Scientist: The target is an HTH domain-containing protein from Vibrio, possibly just one domain of it: MSNLFLSENRSQYLKSLFPELTDKQFNCLFYYSLGFPSEKIAKIVGCSNKTIRNQIQILKEKLSLHTSSDLRIIFLIRVITPREDHA

The starting minibinder is: DFEKYALEFLNFMKDIFKKNGELDDEGRKEVIKALEIVLKILIKQGGSDEVINAIKEVIKVLQ

A model of the two together, with the target as the first chain:
Amino acid sequence: MSNLFLSENRSQYLKSLFPELTDKQFNCLFYYSLGFPSEKIAKIVGCSNKTIRNQIQILKEKLSLHTSSDLRIIFLIRVITPREDHA
Amino acid sequence: DFEKYALEFLNFMKDIFKKNGELDDEGRKEVIKALEIVLKILIKQGGSDEVINAIKEVIKVLQ
């Protein structure tokens, strides 16, 4: 089985890039950005598929995004490119 | 350093995409599209060659 989970240090760092999100919201965004469908995310995190779909809508609202594909882009931008706003 | 964390995350993506069964075709295509957009942004910003190359390798694994 591949390791679907980050180490604790990596998880804490990545979560710090998304201070507006709860841990549950961050986990949803994380797996969604890796390309997993909501049903698979639900199995990984241990909740219903409907809960995951609702979280995706909440994420779009919290991040002021119109489309679900924008969620993947914003996640990757924060993780992969340098940010100036925390300074 | 942010570069260290970015590279480690990209290696994590590459490992997951090599070893897990399949993303469905739609998920795979959507991640490629997102990575290509981020790649163009990073190139315009003058980002690290190491990070740019790591993104290209994740895209290659997904293809």

Where do they meet?

Colleague: Every structure and outcome here is a computer prediction, with nothing measured. The binder's first two helices cover a hydrophobic patch that includes target Phe30, Leu34, Phe75, Leu76, Val79 and Ile80. Target Arg10 and Arg72 form salt bridges with binder glutamates.

Scientist: The first trial is V31W. Binder Val31, in helix 2, rests against target Leu34. What happens?

Colleague: Predicted binding is far weaker, and no reliable pose emerges. Tryptophan is probably too large for the space valine fills. The starting design remains the parent, the best so far, on which each trial builds.

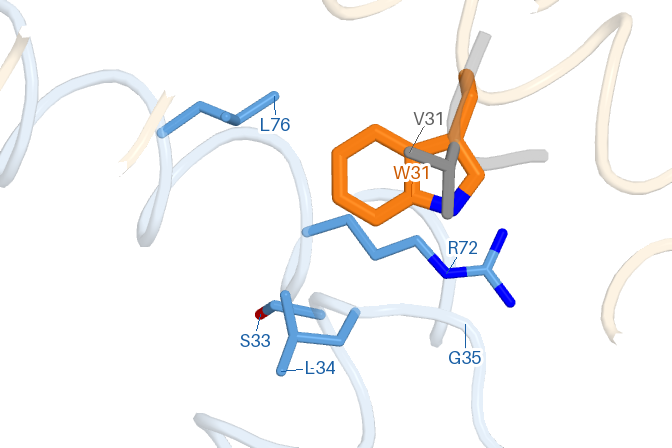
V31W with target Ser33, Leu34, Gly35, Arg72 and Leu76, showing the old side chain in gray, the new in orange and the target's residues in blue. Throughout, dashed lines are the polar contacts of just the one model drawn; the text goes by what most predictions agree on, which may be fewer bonds.

Scientist: Next is F9W+F12I+I16Y+L42I. In helix 1, Phe9 touches target Phe30, Phe75 and Val79; Phe12 touches target Leu4, Phe5, Leu6 and Phe30; and Ile16 meets target Leu4. Leu42, in helix 2, meets target Thr81.

Colleague: The result is a large predicted loss. The binder cannot be placed with confidence, so there are no new contacts to read. Bulkier residues at 9 and 16 may crowd the interface, but no single mutation can be blamed.

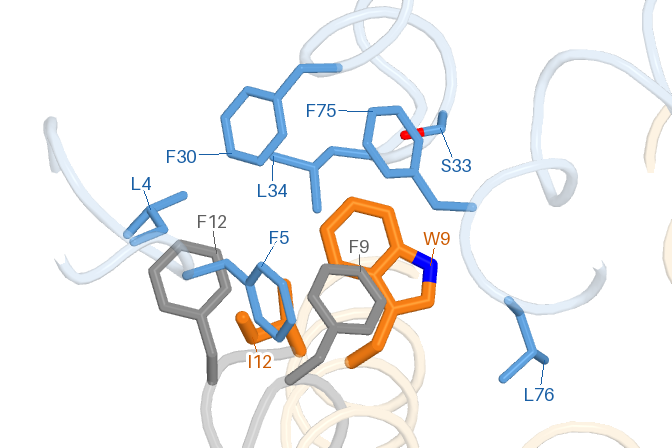
F9W and F12I with target Leu4, Phe5, Phe30, Leu34, Phe75 and Leu76.

Scientist: What about I41M? That helix 2 isoleucine lies against target Ile77.

Colleague: Predicted binding is about the same. Methionine also meets Ile77, and binder Phe2 picks up target Tyr13. Either hydrophobic side chain seems adequate at 41, and the parent keeps isoleucine.

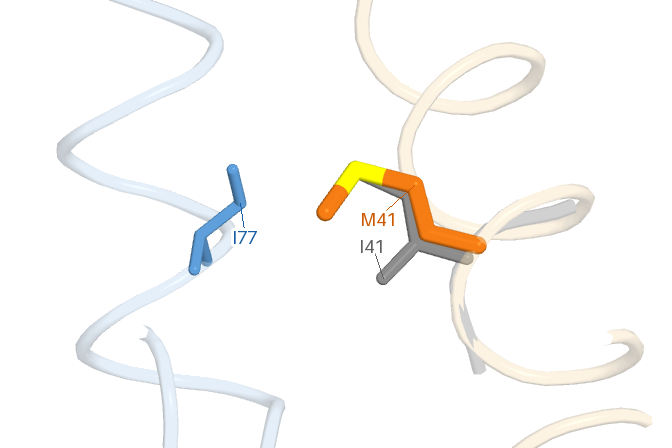
I41M beside target Ile77.

Scientist: F2H changes the start of helix 1, where Phe2 contacts target Thr81 and Pro82.

Colleague: It is predicted to improve binding, and this becomes the parent. His2 hydrogen-bonds to target Tyr13 and the backbone of Arg78, Val79 and Thr81, while nestling against Tyr13, Leu17 and Val79. Elsewhere, binder Glu22 gains a salt bridge with target Lys40. Histidine likely suits this spot because it keeps a flat ring while adding nitrogens that can pair with polar groups, which phenylalanine lacks.

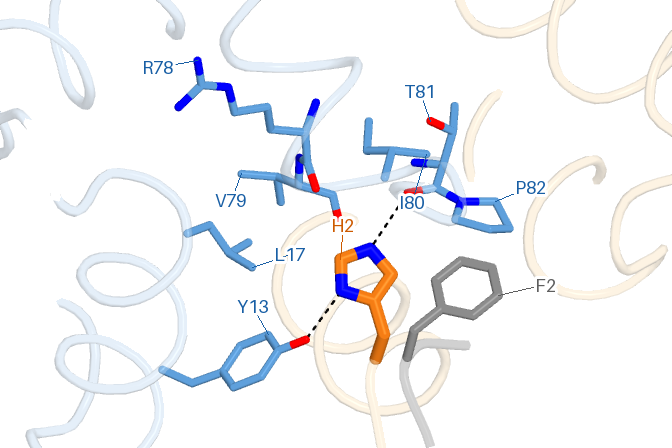
F2H with target Tyr13, Leu17, Arg78, Val79, Thr81 and Pro82.

Scientist: Then comes F9T+L10F+L23F+V31I. In this parent, Phe9 touches target Phe30, Leu34, Phe75, Leu76 and Val79. Its neighbor Leu10 meets target Ile80, loop residue Leu23 meets target Gly35 and Phe36, and Val31 meets target Leu34.

Colleague: Predicted binding is much weaker. Thr9 keeps only Val79, and Phe23 only Phe36. Phe10 adds target Leu76 and Val79, and Ile31 adds Gly35, but binder His2 loses its hydrogen bonds to Tyr13 and Arg78. A small, polar threonine plausibly leaves the hydrophobic patch underfilled, though the other mutations may contribute.

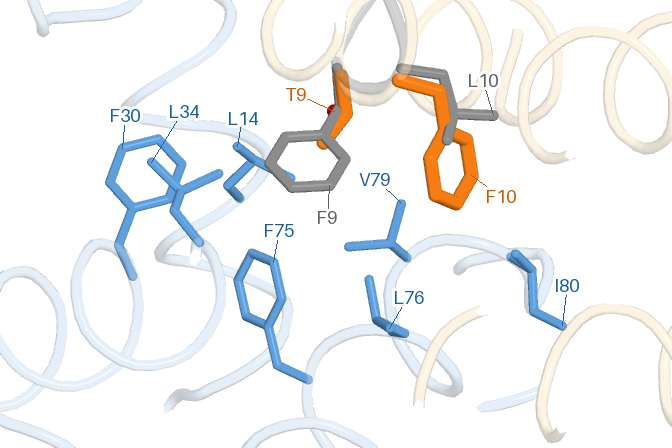
F9T and L10F with target Phe30, Leu34, Phe75, Leu76, Val79 and Ile80.

Scientist: How does D24T fare? Binder Asp24 sits in a loop with no lasting target contact.

Colleague: The prediction hardly moves, so the parent stays. Threonine makes no steady contact either, which probably explains why losing the charge matters so little.

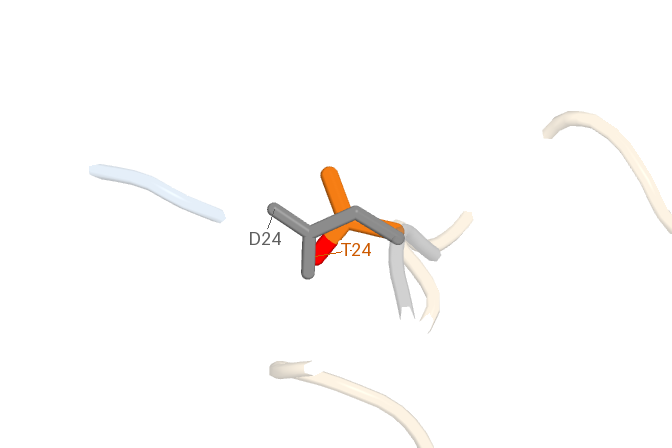
D24T, with no target residue near enough to draw.

Scientist: And A34I? Ala34, in helix 2, only grazes target Arg72, Ile73 and Leu76.

Colleague: Predicted binding holds level, and alanine is retained. Isoleucine makes fuller contact with those residues, but binder Leu35 loses target Leu76, Ile37 loses target Ile73, and His2 loses target Leu17. Despite other additions, including a hydrogen bond from binder Glu30 to target Ser69, the extra bulk seems mostly to redistribute contact.

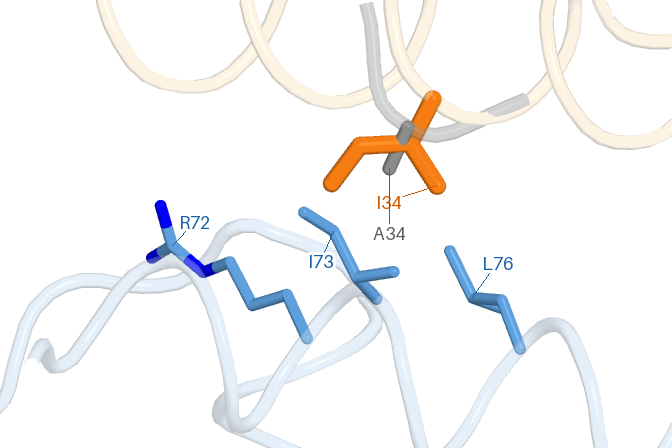
A34I with target Arg72, Ile73 and Leu76.

Scientist: Take F17Q+E30F+L35F+V38L. Phe17, in helix 1, touches target Leu34. In helix 2, Glu30 forms a salt bridge with target Arg72, Leu35 meets target Leu76, and Val38 meets target Leu76 and Ile80.

Colleague: Together they are predicted to impair binding severely, leaving no trustworthy pose. The set removes a salt-bridging acid, makes a hydrophobic contact polar and enlarges packed side chains. Any of these could be responsible.

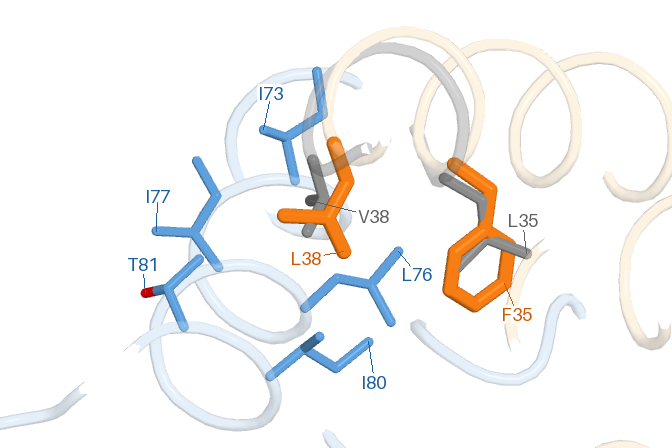
V38L and L35F with target Ile73, Leu76, Ile77, Ile80 and Thr81.

Scientist: What does D1S+Y5E+D24T+E30D do? Binder loop residues Asp1 and Asp24 have no steady partners. Tyr5, in helix 1, lies against target Arg10 and Tyr13, and Glu30 pairs with target Arg72.

Colleague: It brings a predicted gain, and all four mutations enter the parent. Glu5 keeps the tyrosine's contacts and adds a salt bridge with Arg10. Asp30 preserves the Arg72 bridge, while Ser1 and Thr24 have no lasting contacts. Another acid beside Arg10 is the likeliest explanation, especially as D24T alone is neutral, but Y5E is not isolated.

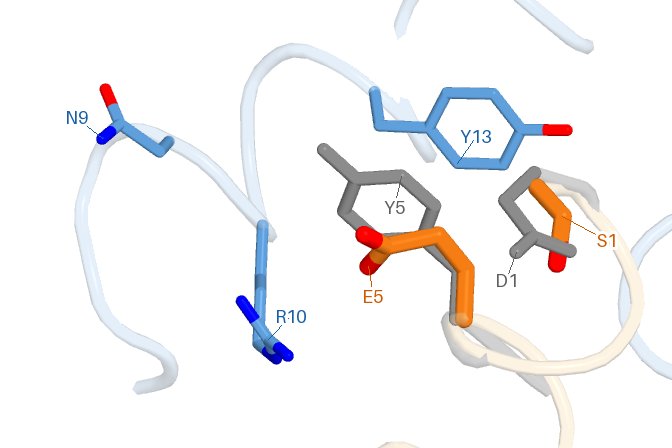
Y5E and D1S with target Asn9, Arg10 and Tyr13.

Scientist: Now M13F. Met13, in helix 1, reaches target Leu34 and Leu76.

Colleague: Predicted binding is weaker. Phe13 keeps Leu34 but misses Leu76. Binder Asp30 also loses its packing against target Arg72, and Leu42 its contact with target Thr81. A rigid ring probably fits between the leucines less well than flexible methionine.

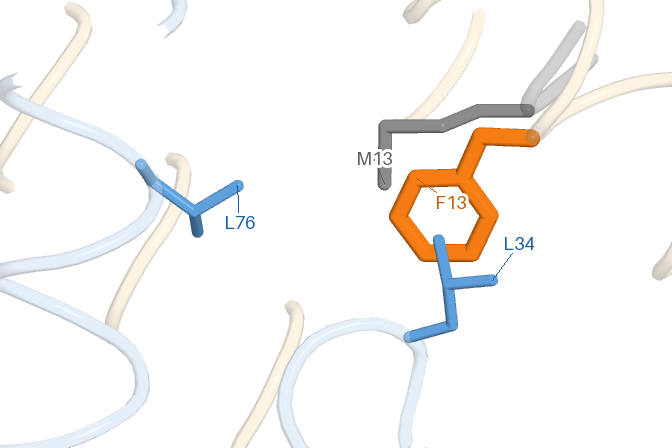
M13F with target Leu34 and Leu76.

Scientist: G21A alters a binder loop glycine that has no regular contact with the target.

Colleague: There is no real change in predicted binding. Alanine finds no partner either, and the loop appears to tolerate its methyl group. The parent keeps glycine.

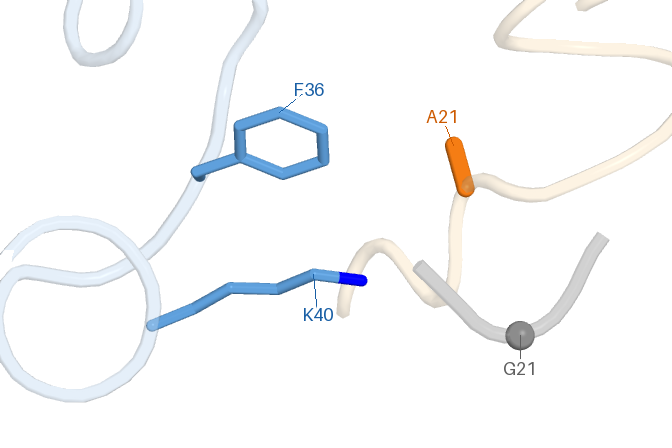
G21A with target Phe36 and Lys40, the old binder laid onto the new pose.

Scientist: What of K29R? Lys29 is in helix 2 and does not consistently touch the target.

Colleague: The two are predicted to bind about equally, so lysine stays. Arginine carries the same charge and likewise makes no steady contact, presumably leaving the interface as it is.

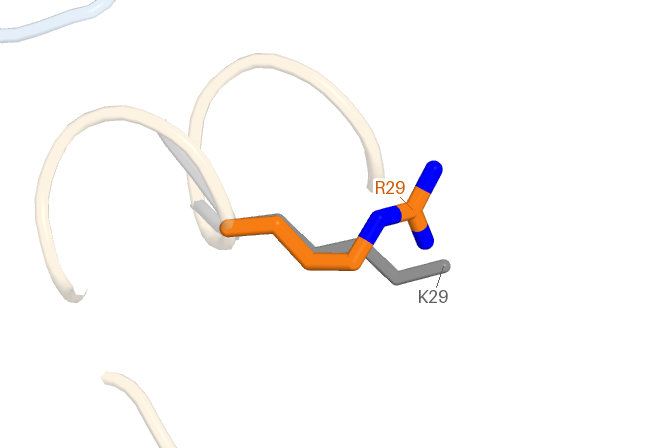
K29R, with no target residue close enough to show.

Scientist: F12V replaces the helix 1 ring that contacts target Leu4, Phe5, Leu6 and Phe30.

Colleague: Predicted binding is essentially unchanged, and the mutation is not carried forward. Val12 only brushes Phe5 and Leu6. However, binder Ile16 shifts from target Leu4 to Phe5 and Phe36, Phe9 gains target Ile80, and binder Lys4 no longer sits near the like charge of target Arg10. These adjustments may offset the missing ring.

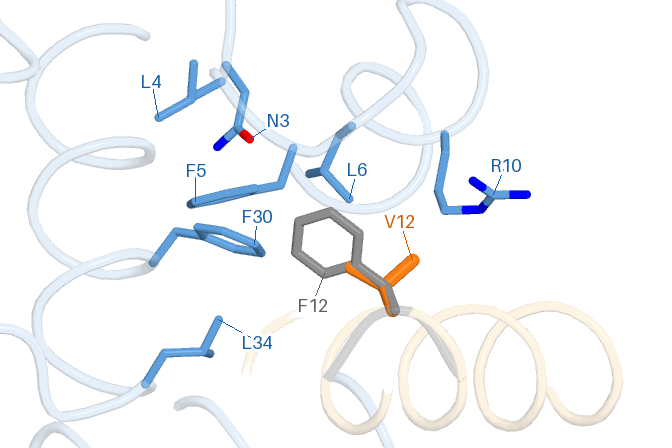
F12V with target Leu4, Phe5, Leu6, Arg10 and Phe30.

Scientist: K19D reverses a charge in the binder's loop, where Lys19 touches target Ser2.

Colleague: That is neutral in the prediction, and the parent stands. Aspartate scarcely reaches Ser2, suggesting that this contact contributes little.

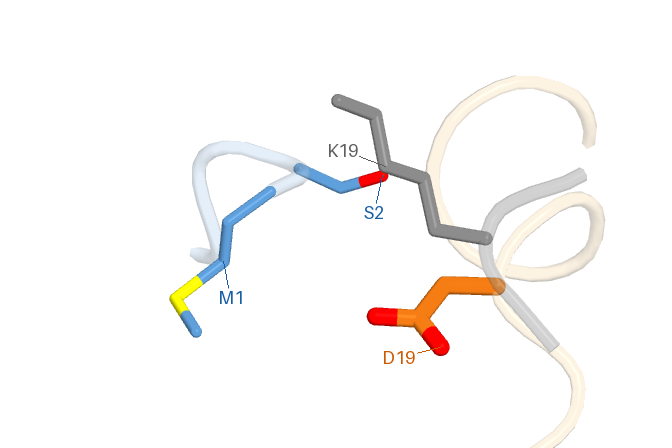
K19D beside target Met1 and Ser2.

Scientist: And E22D? This loop glutamate leans on target Phe36 and forms a salt bridge with target Lys40.

Colleague: Predicted binding stays much the same. Asp22 gives up Phe36 but lies against Lys40 and keeps the bridge, so either acid seems to serve. Glu22 remains.

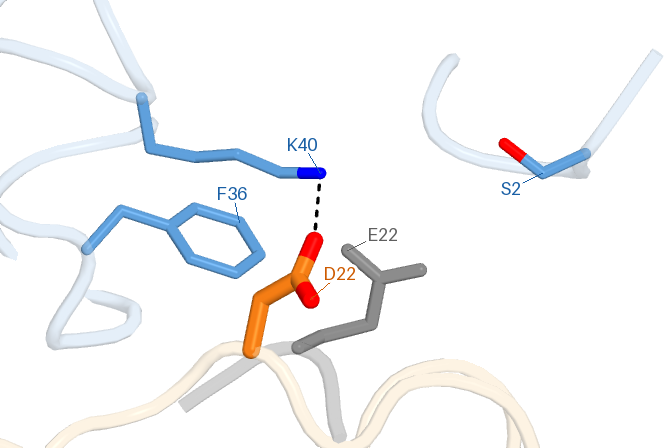
E22D with target Ser2, Phe36 and Lys40.

Scientist: Consider K4R+F9I+V31F+Q45P. In helix 1, Lys4 sits near target Arg10, and Phe9 contacts target Phe30, Leu34, Phe75, Leu76 and Val79. In helix 2, Val31 meets target Leu34, and Gln45 skims target Thr81 and Pro82.

Colleague: The predicted loss is large. Ile9 keeps Val79 but trades the ring's other partners for target Leu6, Arg10 and Leu14. Phe31 spreads over target Ser33, Leu34 and Leu76, while Arg4 and Pro45 make no steady contact. Losing the ring at 9 or adding one at 31 may disturb the central packing, and proline may destabilize the helix; their effects cannot be separated.

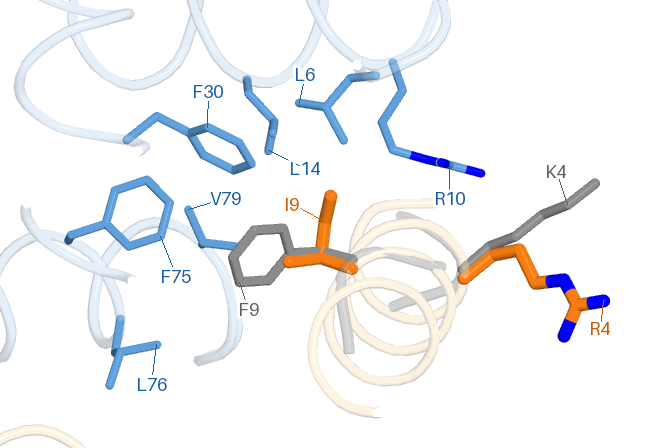
F9I and K4R with target Leu6, Arg10, Leu14, Phe30, Phe75 and Val79.

Scientist: How about E5R+E8D+D30E+V31I? Binder Glu5 and Glu8, in helix 1, both form salt bridges with target Arg10, and Glu5 also touches target Tyr13. Asp30 pairs with target Arg72, and Val31 meets target Leu34.

Colleague: This combination is predicted to impair binding. Arg5 retains only Tyr13, and Asp8 keeps its bridge but no longer lies along Arg10. Glu30 and Ile31 keep their predecessors' partners. Binder His2 loses its packing against Tyr13 and Val79 and its hydrogen bond to Val79. Putting a positive charge beside Arg10 is a plausible cause, though it is not tested alone.

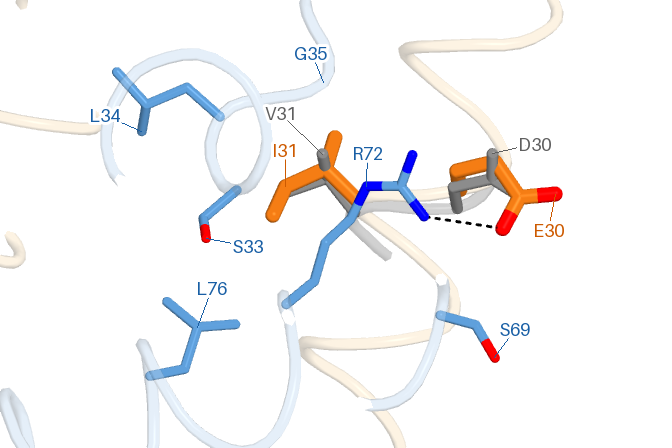
V31I and D30E with target Leu34, Gly35, Ser69, Arg72 and Leu76.

Scientist: What happens with M13K, at the binder methionine that touches target Leu34 and Leu76?

Colleague: Predicted binding is far weaker, with no dependable pose. Lysine is long and flexible like methionine, but burying its charge against leucines probably costs too much.

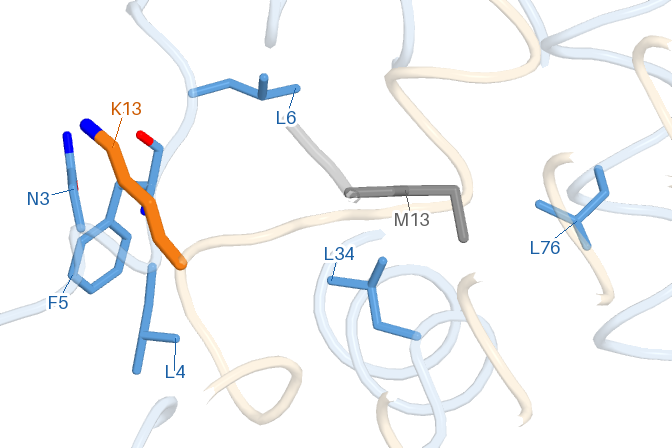
M13K with target Leu4, Phe5, Leu6, Leu34 and Leu76, the variant laid onto the earlier design's pose.

Scientist: Which design comes out best overall?

Colleague: The one carrying D1S+F2H+Y5E+D24T+E30D. Its predicted binding is stronger than the starting design's, and its interface is modelled with confidence. Its sequence is: SHEKEALEFLNFMKDIFKKNGELTDEGRKDVIKALEIVLKILIKQGGSDEVINAIKEVIKVLQ

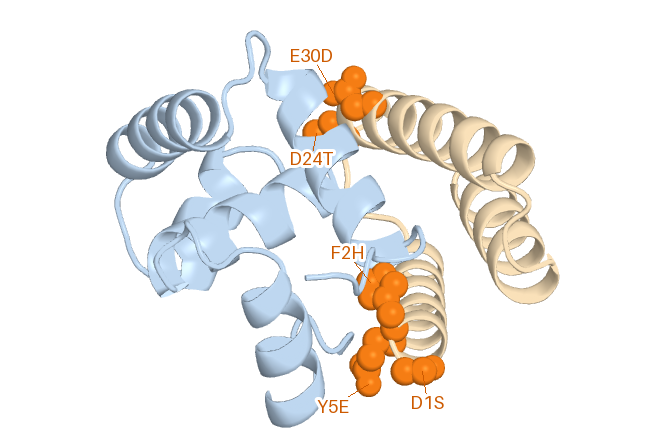
The whole final complex, with the target in pale blue, the binder in pale orange and side chains that differ from the start as orange spheres.

Scientist: So what does this target want from a binder?

Colleague: The predictions favor a closely fitted hydrophobic center with polar partners around it. Binder Phe9, Met13 and Val31 cover the patch around target Leu34 and Leu76, supported by Leu10, Leu35 and Val38. Histidine is favored over phenylalanine at 2, where it can hydrogen-bond to target Tyr13 and nearby backbone. The best design places acids at 5 and 8 for target Arg10, at 22 for Lys40 and at 30 for Arg72, and either acid makes the bridge at 22 and 30. Binder positions 12, 19, 21, 24, 29, 34 and 41 tolerate the single mutations tried, without predicted gain.

The clearest things to avoid are tryptophan at 31 and lysine or, less severely, phenylalanine at 13. The predictions also favor keeping Phe9 and avoiding a positive charge at 5, though the evidence for both comes only from combined mutations.